Substitutions in a minibinder against a short chain dehydrogenase

The target was a short chain dehydrogenase family protein from Pseudomonadota.

Target sequence: MGSKVCAIVGMGTGVGAAVARRFGAEGYCVAMISRNAGKLERYEHELAARGVTAQGFVADAGSDESIVCAIESMRHAMPPPEVLVFNAAVPRESAPSVLDPEALAADLRIGVLGALIAARAVLPAMRAAGQGSILFTGGGLAMEPVAAAASLSVQKAALRNLVFSLHQELSPAGVHAAIVTIAGVLREGSLLDSARVADAFWTLHSQPGGQFAREIVLS

Starting binder sequence: MKVMNFILPDKRFVILKAPTEEELERKFEAVIAEAARESGRSPEEVEAEVHRMPGAGDDNEDYVQD

Structure prediction before any mutation:
């Protein structure tokens, strides 16, 4: 029987890596999902050097089928994840009056629909177990939009709202859906800031049923 | 590729891409210096008010436009 599994959609060197290290330090195996096979191999090596078992699975967060296929592959290689962390989003510089609607649609497929699809893919096993966490990286743009970052502002607002609906639906089943909303100014020492984000994810995951918060706001 | 994105005090949204962390840091410093010149403030004052987006590094670089 394998260890407990933390799956990360949107794996990279920032928040994704911090989450991998944090859950790895608690004895979790890490399933890493991102578009780039070469980077995933590098991350596997780097985490193994820290004593963390990790395996990469290629997927595009903008493709329903790609996410589902990656999670199916993961199920054949590892136990079903107890924790999913969704960390994908699209930065795009554009004011709303000149934002290409098709570009916005593509961005939403990644930062909002991808989150929903990943959540739906892991949910059957979590419902059957009566436990699990589906956690999301949010941002202060959800509450305080910036016109020059219109797409990301919409993405984070839509994501936060969706997560609150998931939290309401899934909490009675013992499944914790929640968002870490990063609303503050990140300063010098950003590695420590990513570690604080990862700690917030761990805090949410560690909450017992009946005490599920829907959000941690970091500022 | 490494990516950084942030909001300047005047609410511009900046996305930087570079092959290395060193080059990314140089680009960031250049943006801060220019913003400081534009506003008549020190670079330190401008940087203190920059709102950096979470997920720095290459978390989302594959989705960033050129």
């Amino acid at each position: 029987m394998g260890s407990k599994v933390c799956a990360i959609v949107g794996m990279g060197t920032g928040v994704g890596a911090a989450v991998a290290r944090r859950f790895g330090a608690e004895g979790y195996c890490v399933a890493m999902i991102s578009r780039n096979a070469g980077k995933l191999e590098r991350y596997e090596h780097e985490l193994a050097a820290r004593g963390v078992t990790a395996q990469g699975f290629v997927a595009d967060a903008g493709s329903d089928e790609s996410i589902v296929c990656a999670i199916e592959s993961m199920r054949h290689a590892m136990p079903p994840p107890e924790v999913l962390v969704f960390n994908a989003a699209v930065p795009r510089e554009s004011a709303p009056s000149v934002l290409d609607p098709e570009a916005l649609a593509a961005d939403l497929r990644i930062g909002v629909l991808g989150a929903l699809i990943a959540a739906r893919a892991v949910l059957p096993a979590m419902r059957a177990a009566g436990q699990g966490s589906i956690l999301f990286t949010g941002g202060g743009l959800a509450m305080e939009p910036v016109a020059a970052a219109a797409s990301l502002s919409v993405q984070k607002a839509a994501l936060r709202n969706l997560v609150f609906s998931l939290h309401q639906e899934l909490s009675p089943a013992g499944v914790h859906a929640a968002i870490v909303t990063i609303a503050g100014v990140l300063r010098e020492g950003s590695l420590l800031d990513s570690a604080r984000v990862a700690d917030a994810f761990w805090t949410l995951h560690s909450q017992p049923g009946g005490q599920f918060a829907r959000e941690i706001v970091l500022s | 590729m490494k990516v950084m994105n942030f909001i300047l005090p005047d609410k511009r949204f900046v996305i930087l891409k570079a092959p290395t962390e060193e080059e990314l840091e140089r680009k960031f410093e250049a943006v801060i210096a220019e913003a400081a010149r534009e506003s008549g403030r020190s670079p330190e004052e401008v940087e203190a008010e920059v709102h950096r987006m979470p997920g720095a590094g290459d978390d989302n670089e594959d989705y960033v436009q050129d």

All structures and all effects on binding described here came from computation, not from experiment.

The first design changed R to E at position 12 and Q to K at position 65, and predicted affinity decreased. Binder position 12, in the second strand, only grazed target A148 with either side chain. At the binder's C terminus, Q65 had rested against target R92, whereas lysine hardly reached it. Putting a positive charge beside an arginine may have been the cost, although the substitutions were not tested separately. Neither was kept.

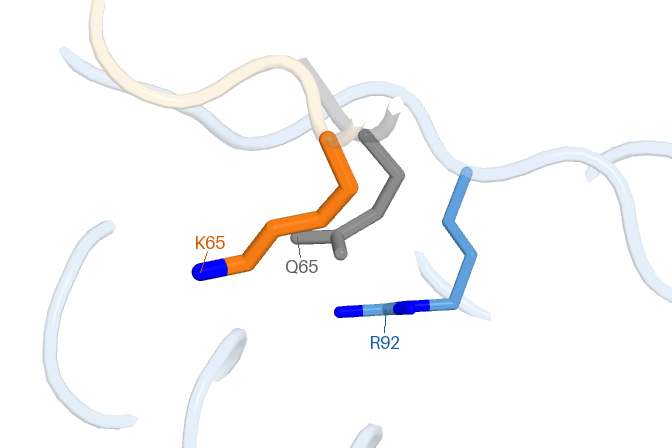
Q to K at position 65 beside target R92, with the old side chain in gray, the new one in orange and target residues in blue. These views use one predicted model apiece and draw its polar contacts as dashes; a bond that most other predictions lack is treated as absent in the text.

Changing V to P at position 64 of the starting binder was predicted to be deleterious. In the binder's long C-terminal loop, V64 had leaned on target P91, while proline made no lasting contact. Farther up the loop, binder A56 and D58 lost backbone hydrogen bonds to target G14 and T13. Proline restricts the backbone, so it may have disturbed the path of the whole segment. Valine stayed.

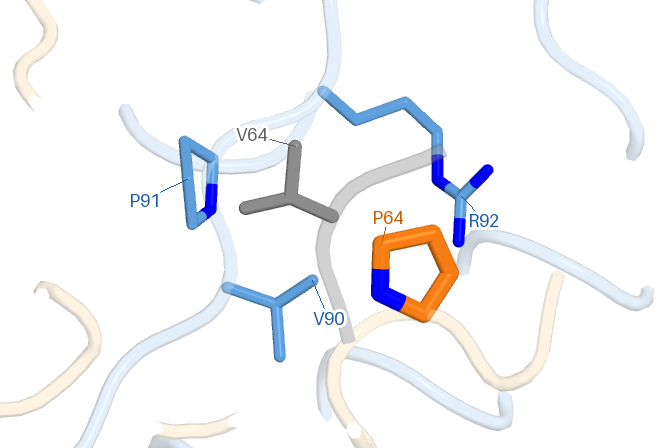
V to P at position 64 near target V90, P91 and R92, with the old binder laid onto the new pose.

Next came K to G at position 11 with V to F at position 50, and the predicted effect was positive. Binder position 11, in the second strand, remained at the fringe of target V146 and A148. In the second helix, F50 made a hydrophobic contact with target V185, which valine had only brushed. The binder also settled differently: its K2, M4 and F6 met target T13, R187 and V185, respectively, while its N5, I15 and P54 gave up contacts. Neither substitution could be credited alone, and the pair became the working design.

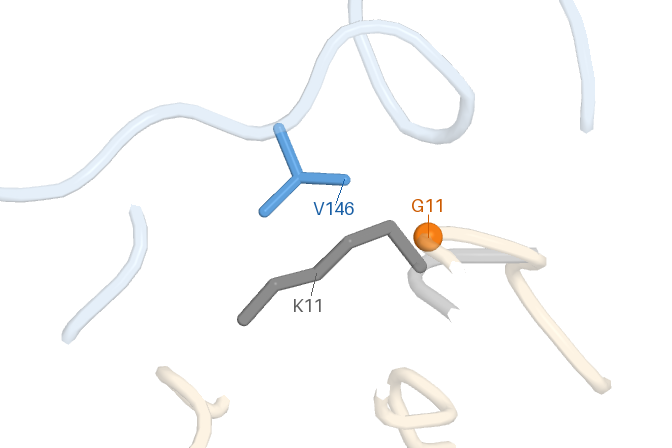
K to G at position 11, shown with target V146.

The combination of E to Q at position 47 and V to L at position 64 was predicted to be neutral. Removing the charge from binder E47, in the second helix, ended its salt bridge with target R187, and leucine was as marginal against target P91 as valine had become. Target K156 exchanged a salt bridge with binder D58 for a hydrogen bond to the backbone of binder G57. Neither salt bridge seemed essential, and the working design was unchanged.

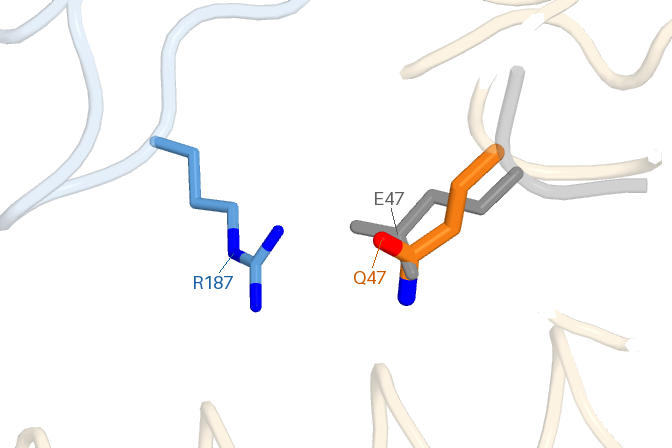
E to Q at position 47, shown with target R187.

With E to M at position 21, predicted affinity held about level. This residue in the binder's first helix lay against target E188 before and after. Removing an acid from beside another acid might have been expected to help, but no benefit appeared, and the salt bridge from binder D58 to target K156 was again lost. Methionine was not adopted.

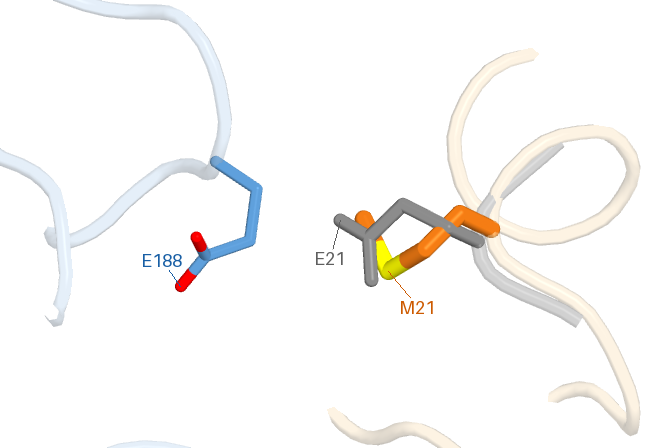
E to M at position 21, shown with target E188.

F to M at position 13, together with M to V at position 53, was predicted to be tolerated. From the binder's second strand, M13 covered the same patch as phenylalanine: target P91, R92, E93, A148 and A149. That suggested a sizeable hydrophobic side chain could serve there without a ring. Binder position 53, in the loop after the second helix, stayed only loosely near target A183 and G184. With no net gain, the pair was set aside.

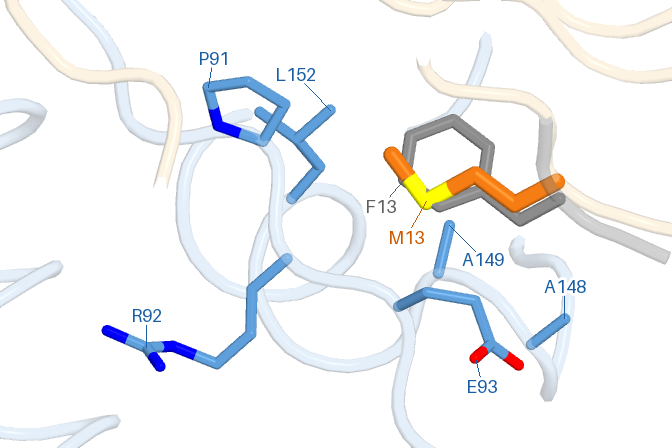
F to M at position 13 among target P91, R92, E93, A148, A149 and L152.

Substituting E to A at position 21 was predicted to be neutral. The short side chain no longer reached target E188, and binder D58 once more lost its salt bridge with target K156. Since glutamate, methionine and alanine fared alike, the contact with target E188 probably contributed little. The working design kept E21.

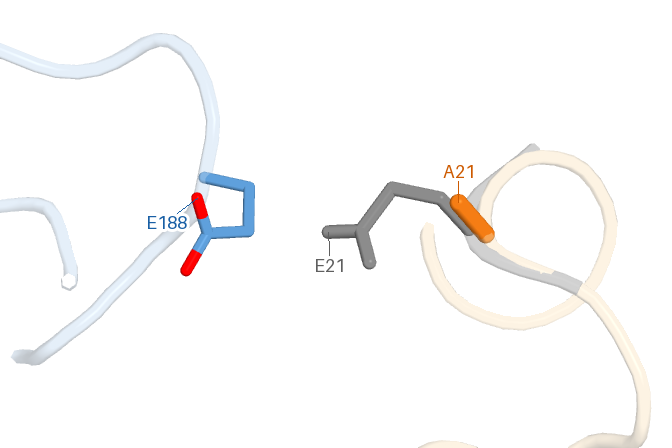
E to A at position 21, shown with target E188.

For Y to L at position 63 with V to Q at position 64, predicted affinity decreased sharply. Binder Y63 had nestled among target R35, A61, A88, V90 and I110, with hydrogen bonds to target D60 and the backbone of target A61. Leucine, lacking both ring and hydroxyl, retained only target R35, while Q64 stayed marginal against target P91. The binder moved, and its P54 and G55 lost their hold around target E144, V146 and G140. Losing tyrosine was the likelier cause, though it was not isolated. Both were discarded.

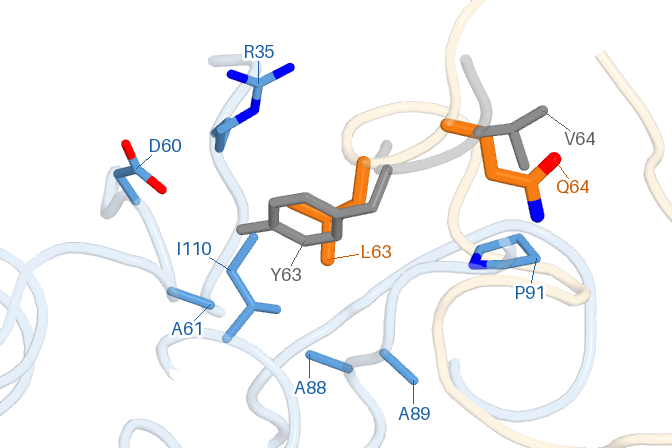
Y to L at position 63 and V to Q at position 64, with target R35, D60, A61, A88, A89, P91 and I110.

The design with F to S at position 50 and Y to W at position 63 was predicted to be severely damaging. No reliable binding arrangement emerged, so the new contacts were unknown. Serine removed the hydrophobic group that had met target V185, and tryptophan is bulkier than tyrosine and lacks its hydroxyl. Either could have contributed, and neither was carried forward.

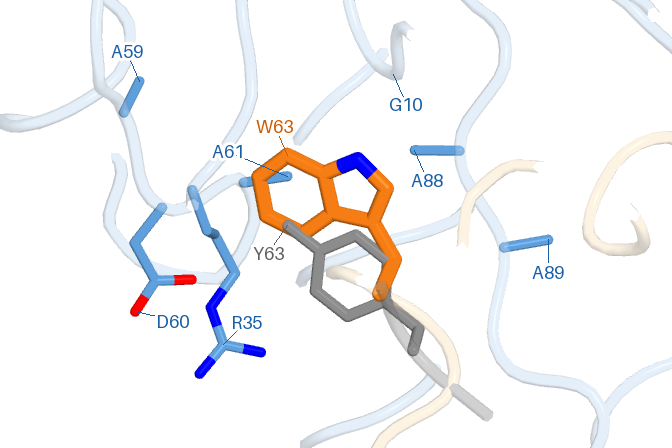
Y to W at position 63, with target G10, R35, A59, D60, A61, A88 and A89.

On changing D to T at position 58, predicted affinity increased. In the binder's long loop, aspartate had formed the salt bridge with target K156 that several earlier designs lost at no evident cost. Threonine instead sat against target L152, and the backbone of binder G57 took up a hydrogen bond with target K156. Binder N5 regained target P91, while binder K2 and Y63 lost contact with target T13 and A88. A small, uncharged residue with a methyl group plausibly suited this partly hydrophobic spot better than an acid. T58 joined the working design.

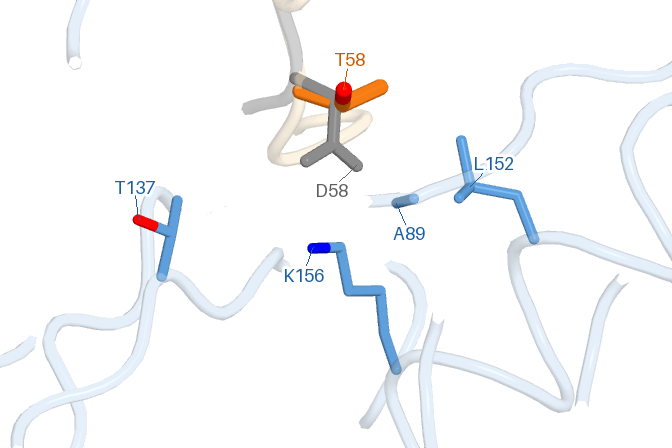
D to T at position 58, with target A89, T137, L152 and K156.

N to L at position 5 and F to L at position 6, both in the binder's first strand, had a negative predicted effect. L5 met target P91 much as asparagine had, but L6 scarcely reached target V185, which phenylalanine had covered. Binder D62 also stopped lying against target R35. These modest changes did not reveal which substitution was responsible, and the pair was dropped.

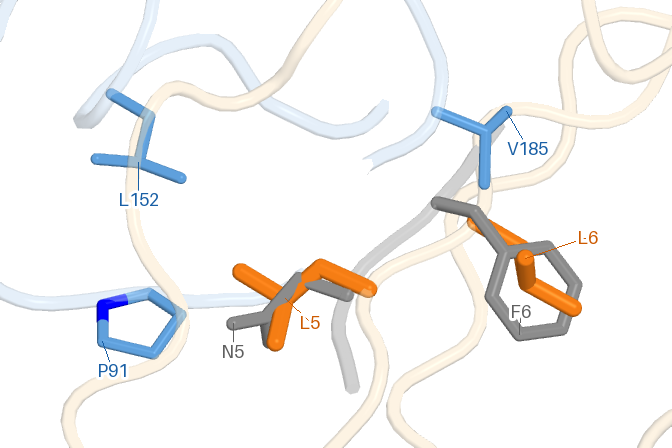
N to L at position 5 and F to L at position 6, with target P91, L152 and V185.

D to Y at position 62 was predicted to be strongly deleterious. In the long loop, binder D62 had lain against target R35 and formed a salt bridge with target K39. Tyrosine kept the backbone hydrogen bond to target R35 but turned toward target P91, and binder G57 and T58 lost target K156 and L152. This basic patch apparently favored a compact acid over a large neutral ring, so aspartate remained.

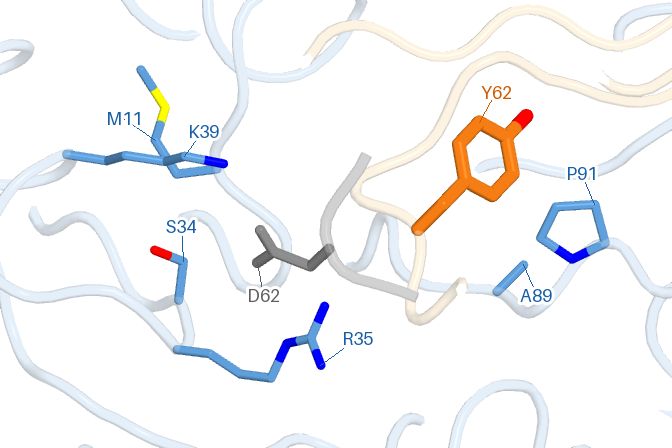
D to Y at position 62, with target M11, S34, R35, K39, A89 and P91.

Pairing E to K at position 21 with D to F at position 59 gave a strongly negative predicted effect. Binder K21 hardly met target E188 despite the opposite charge. Binder D59, in the long loop, had tucked against target G14, V15 and L186 and hydrogen bonded to the backbone of target V15, albeit near the like-charged target E188. Phenylalanine lay over target A89 and P91 instead, and binder G57, T58 and E61 all lost interactions. Given the earlier tolerance at position 21, losing aspartate was the more probable cause. Neither substitution was retained.

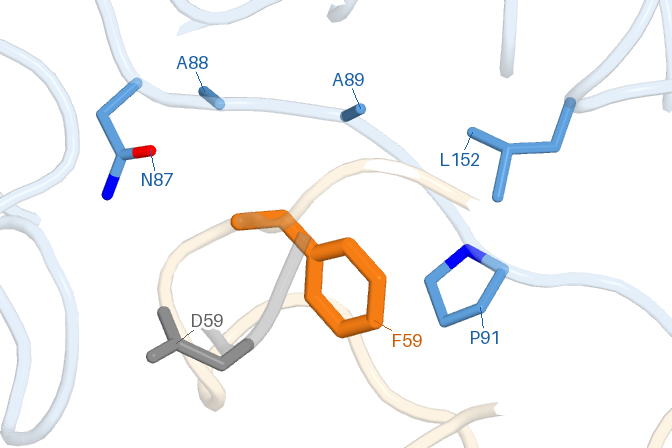
D to F at position 59, with target N87, A88, A89, P91 and L152 and the old binder laid onto the new pose.

F to L at position 6, this time with F to V at position 50, was predicted to be beneficial. Binder L6 now made good contact with target V185, while the restored V50 only skimmed it, as F50 by then also did. Binder F13 gained target L152, binder T58 gained target A89, and binder H51 hydrogen bonded to target R187, though binder N5 lost target P91. Less bulk around target V185 may have let the binder seat better. Leucine at position 6 had also appeared in a less favorable pair, so its value could not be separated from its context. This became the working design.

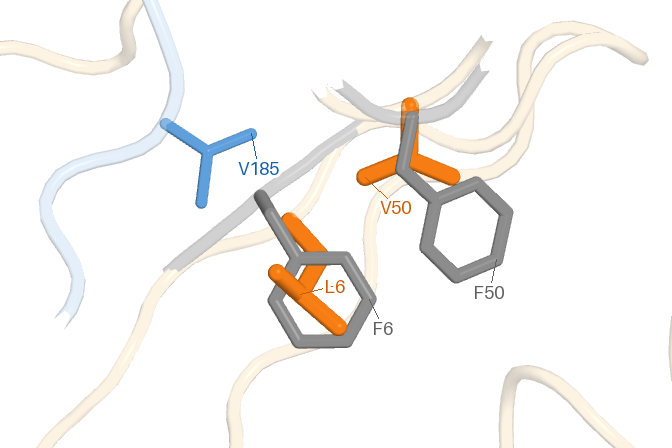
F to L at position 6 and F to V at position 50, shown with target V185.

With E to Y at position 25 and E to Y at position 61, predicted affinity decreased steeply. In the binder's first helix, Y25 still touched target R187 but could not keep the salt bridge. In the long loop, binder E61 had formed a salt bridge with target K39 and hydrogen bonds to target Y43 and the backbone of target T13; tyrosine traded these for contact with target A89. Binder M1, H51 and T58 lost interactions too. Removing acids from beside basic target residues probably explained the drop, and both glutamates stayed.

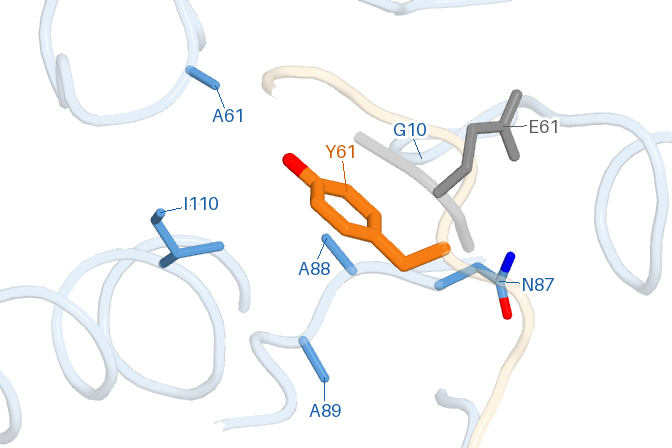
E to Y at position 61, with target G10, A61, N87, A88, A89 and I110 and the old binder laid onto the new pose.

G to D at position 55 plus D to F at position 62 was predicted to be highly damaging. The binder could not be placed with confidence. Its G55 had made backbone hydrogen bonds with target G140 and L141, a close approach that may leave no room for a side chain. Phenylalanine could replace neither binder D62's salt bridge with target K39 nor its hydrogen bond to target S34, echoing the result with tyrosine. The working design stood.

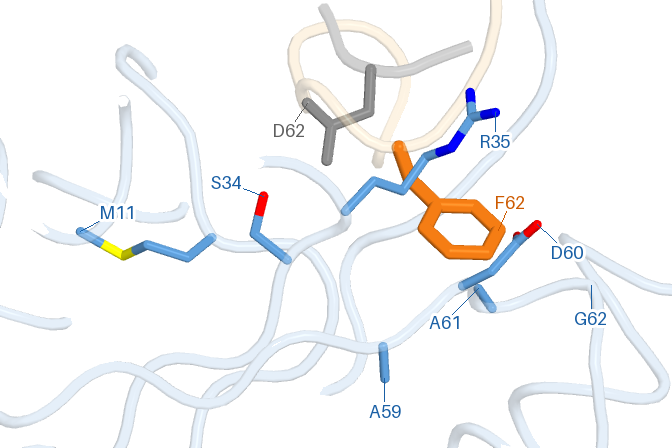
D to F at position 62, laid onto the earlier design's pose, with target M11, S34, R35, A59, D60, A61 and G62.

For E to L at position 21 with V to H at position 64, the predicted effect was strongly negative. No dependable complex was obtained. Binder E21 had touched target E188 and binder V64 target P91, and those light contacts did not explain so large a loss. Histidine was the likelier suspect, since position 21 had accepted methionine and alanine. The pair was not kept.

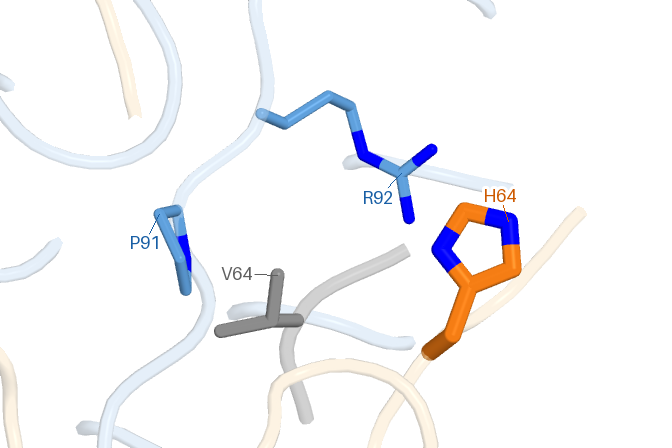
V to H at position 64, laid onto the earlier design's pose, with target P91 and R92.

F to M at position 28 combined with E to I at position 61 was predicted to be severely deleterious, and the binder's placement was again uncertain. In its first helix, F28 had lain against target R187. Isoleucine could make none of binder E61's polar interactions with target T13, K39 and Y43. Both designs that removed E61 fared badly, which pointed to that acid, although each carried a second substitution. Neither change was adopted.

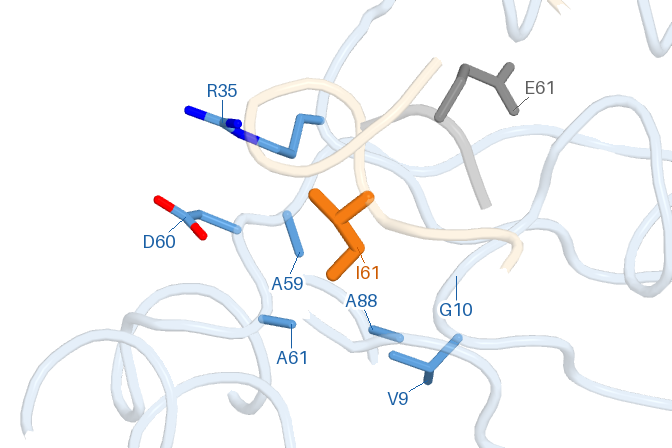
E to I at position 61, laid onto the earlier design's pose, with target V9, G10, R35, A59, D60, A61 and A88.

The best design overall was the last working design, with a confidently modelled interface and much higher predicted affinity than the start. It carried F to L at position 6, K to G at position 11 and D to T at position 58, while position 50 had returned to valine.

Final binder sequence: MKVMNLILPDGRFVILKAPTEEELERKFEAVIAEAARESGRSPEEVEAEVHRMPGAGTDNEDYVQD

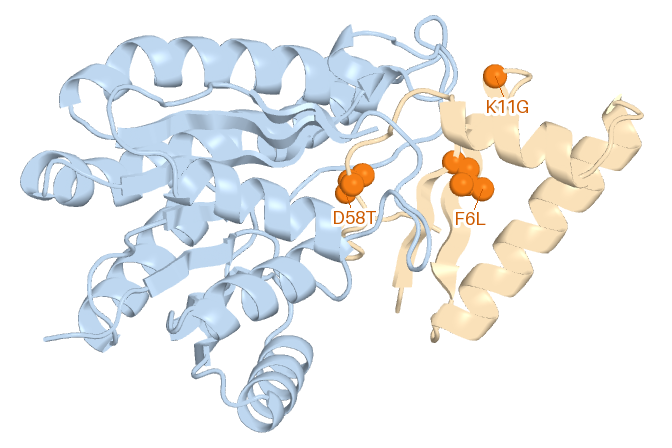
The whole final complex, with the target in pale blue, the binder in pale orange and the side chains that differ from the start as orange spheres.

The predictions for this target favored an interface carried mainly by the binder's long loop. They favored glycine at position 55 against the backbone of target G140 and L141, a small uncharged threonine at 58 by target A89 and L152, and aspartate at 59 by target G14 and V15. Acids at binder positions 61 and 62 suited target K39 and its polar neighbors, and tyrosine at 63 supplied both a ring for target V90 and I110 and a hydrogen bond to target D60. Of these, only positions 58 and 62 were tested alone.

Around that loop, the predictions were consistent with a sizeable hydrophobic residue at binder position 13 over the target P91 and A148 patch, leucine at 6 and valine at 50 near target V185, and valine or leucine at 64. Binder E25, F28, E47 and H51 gathered around target R187, though the charge at 47 seemed dispensable, and position 21 accepted methionine or alanine. The predictions argued against proline at binder position 64, cast doubt on polar residues there, and most consistently disfavored replacing the acids at 59, 61 and 62 with bulky or hydrophobic side chains, or giving up Y63.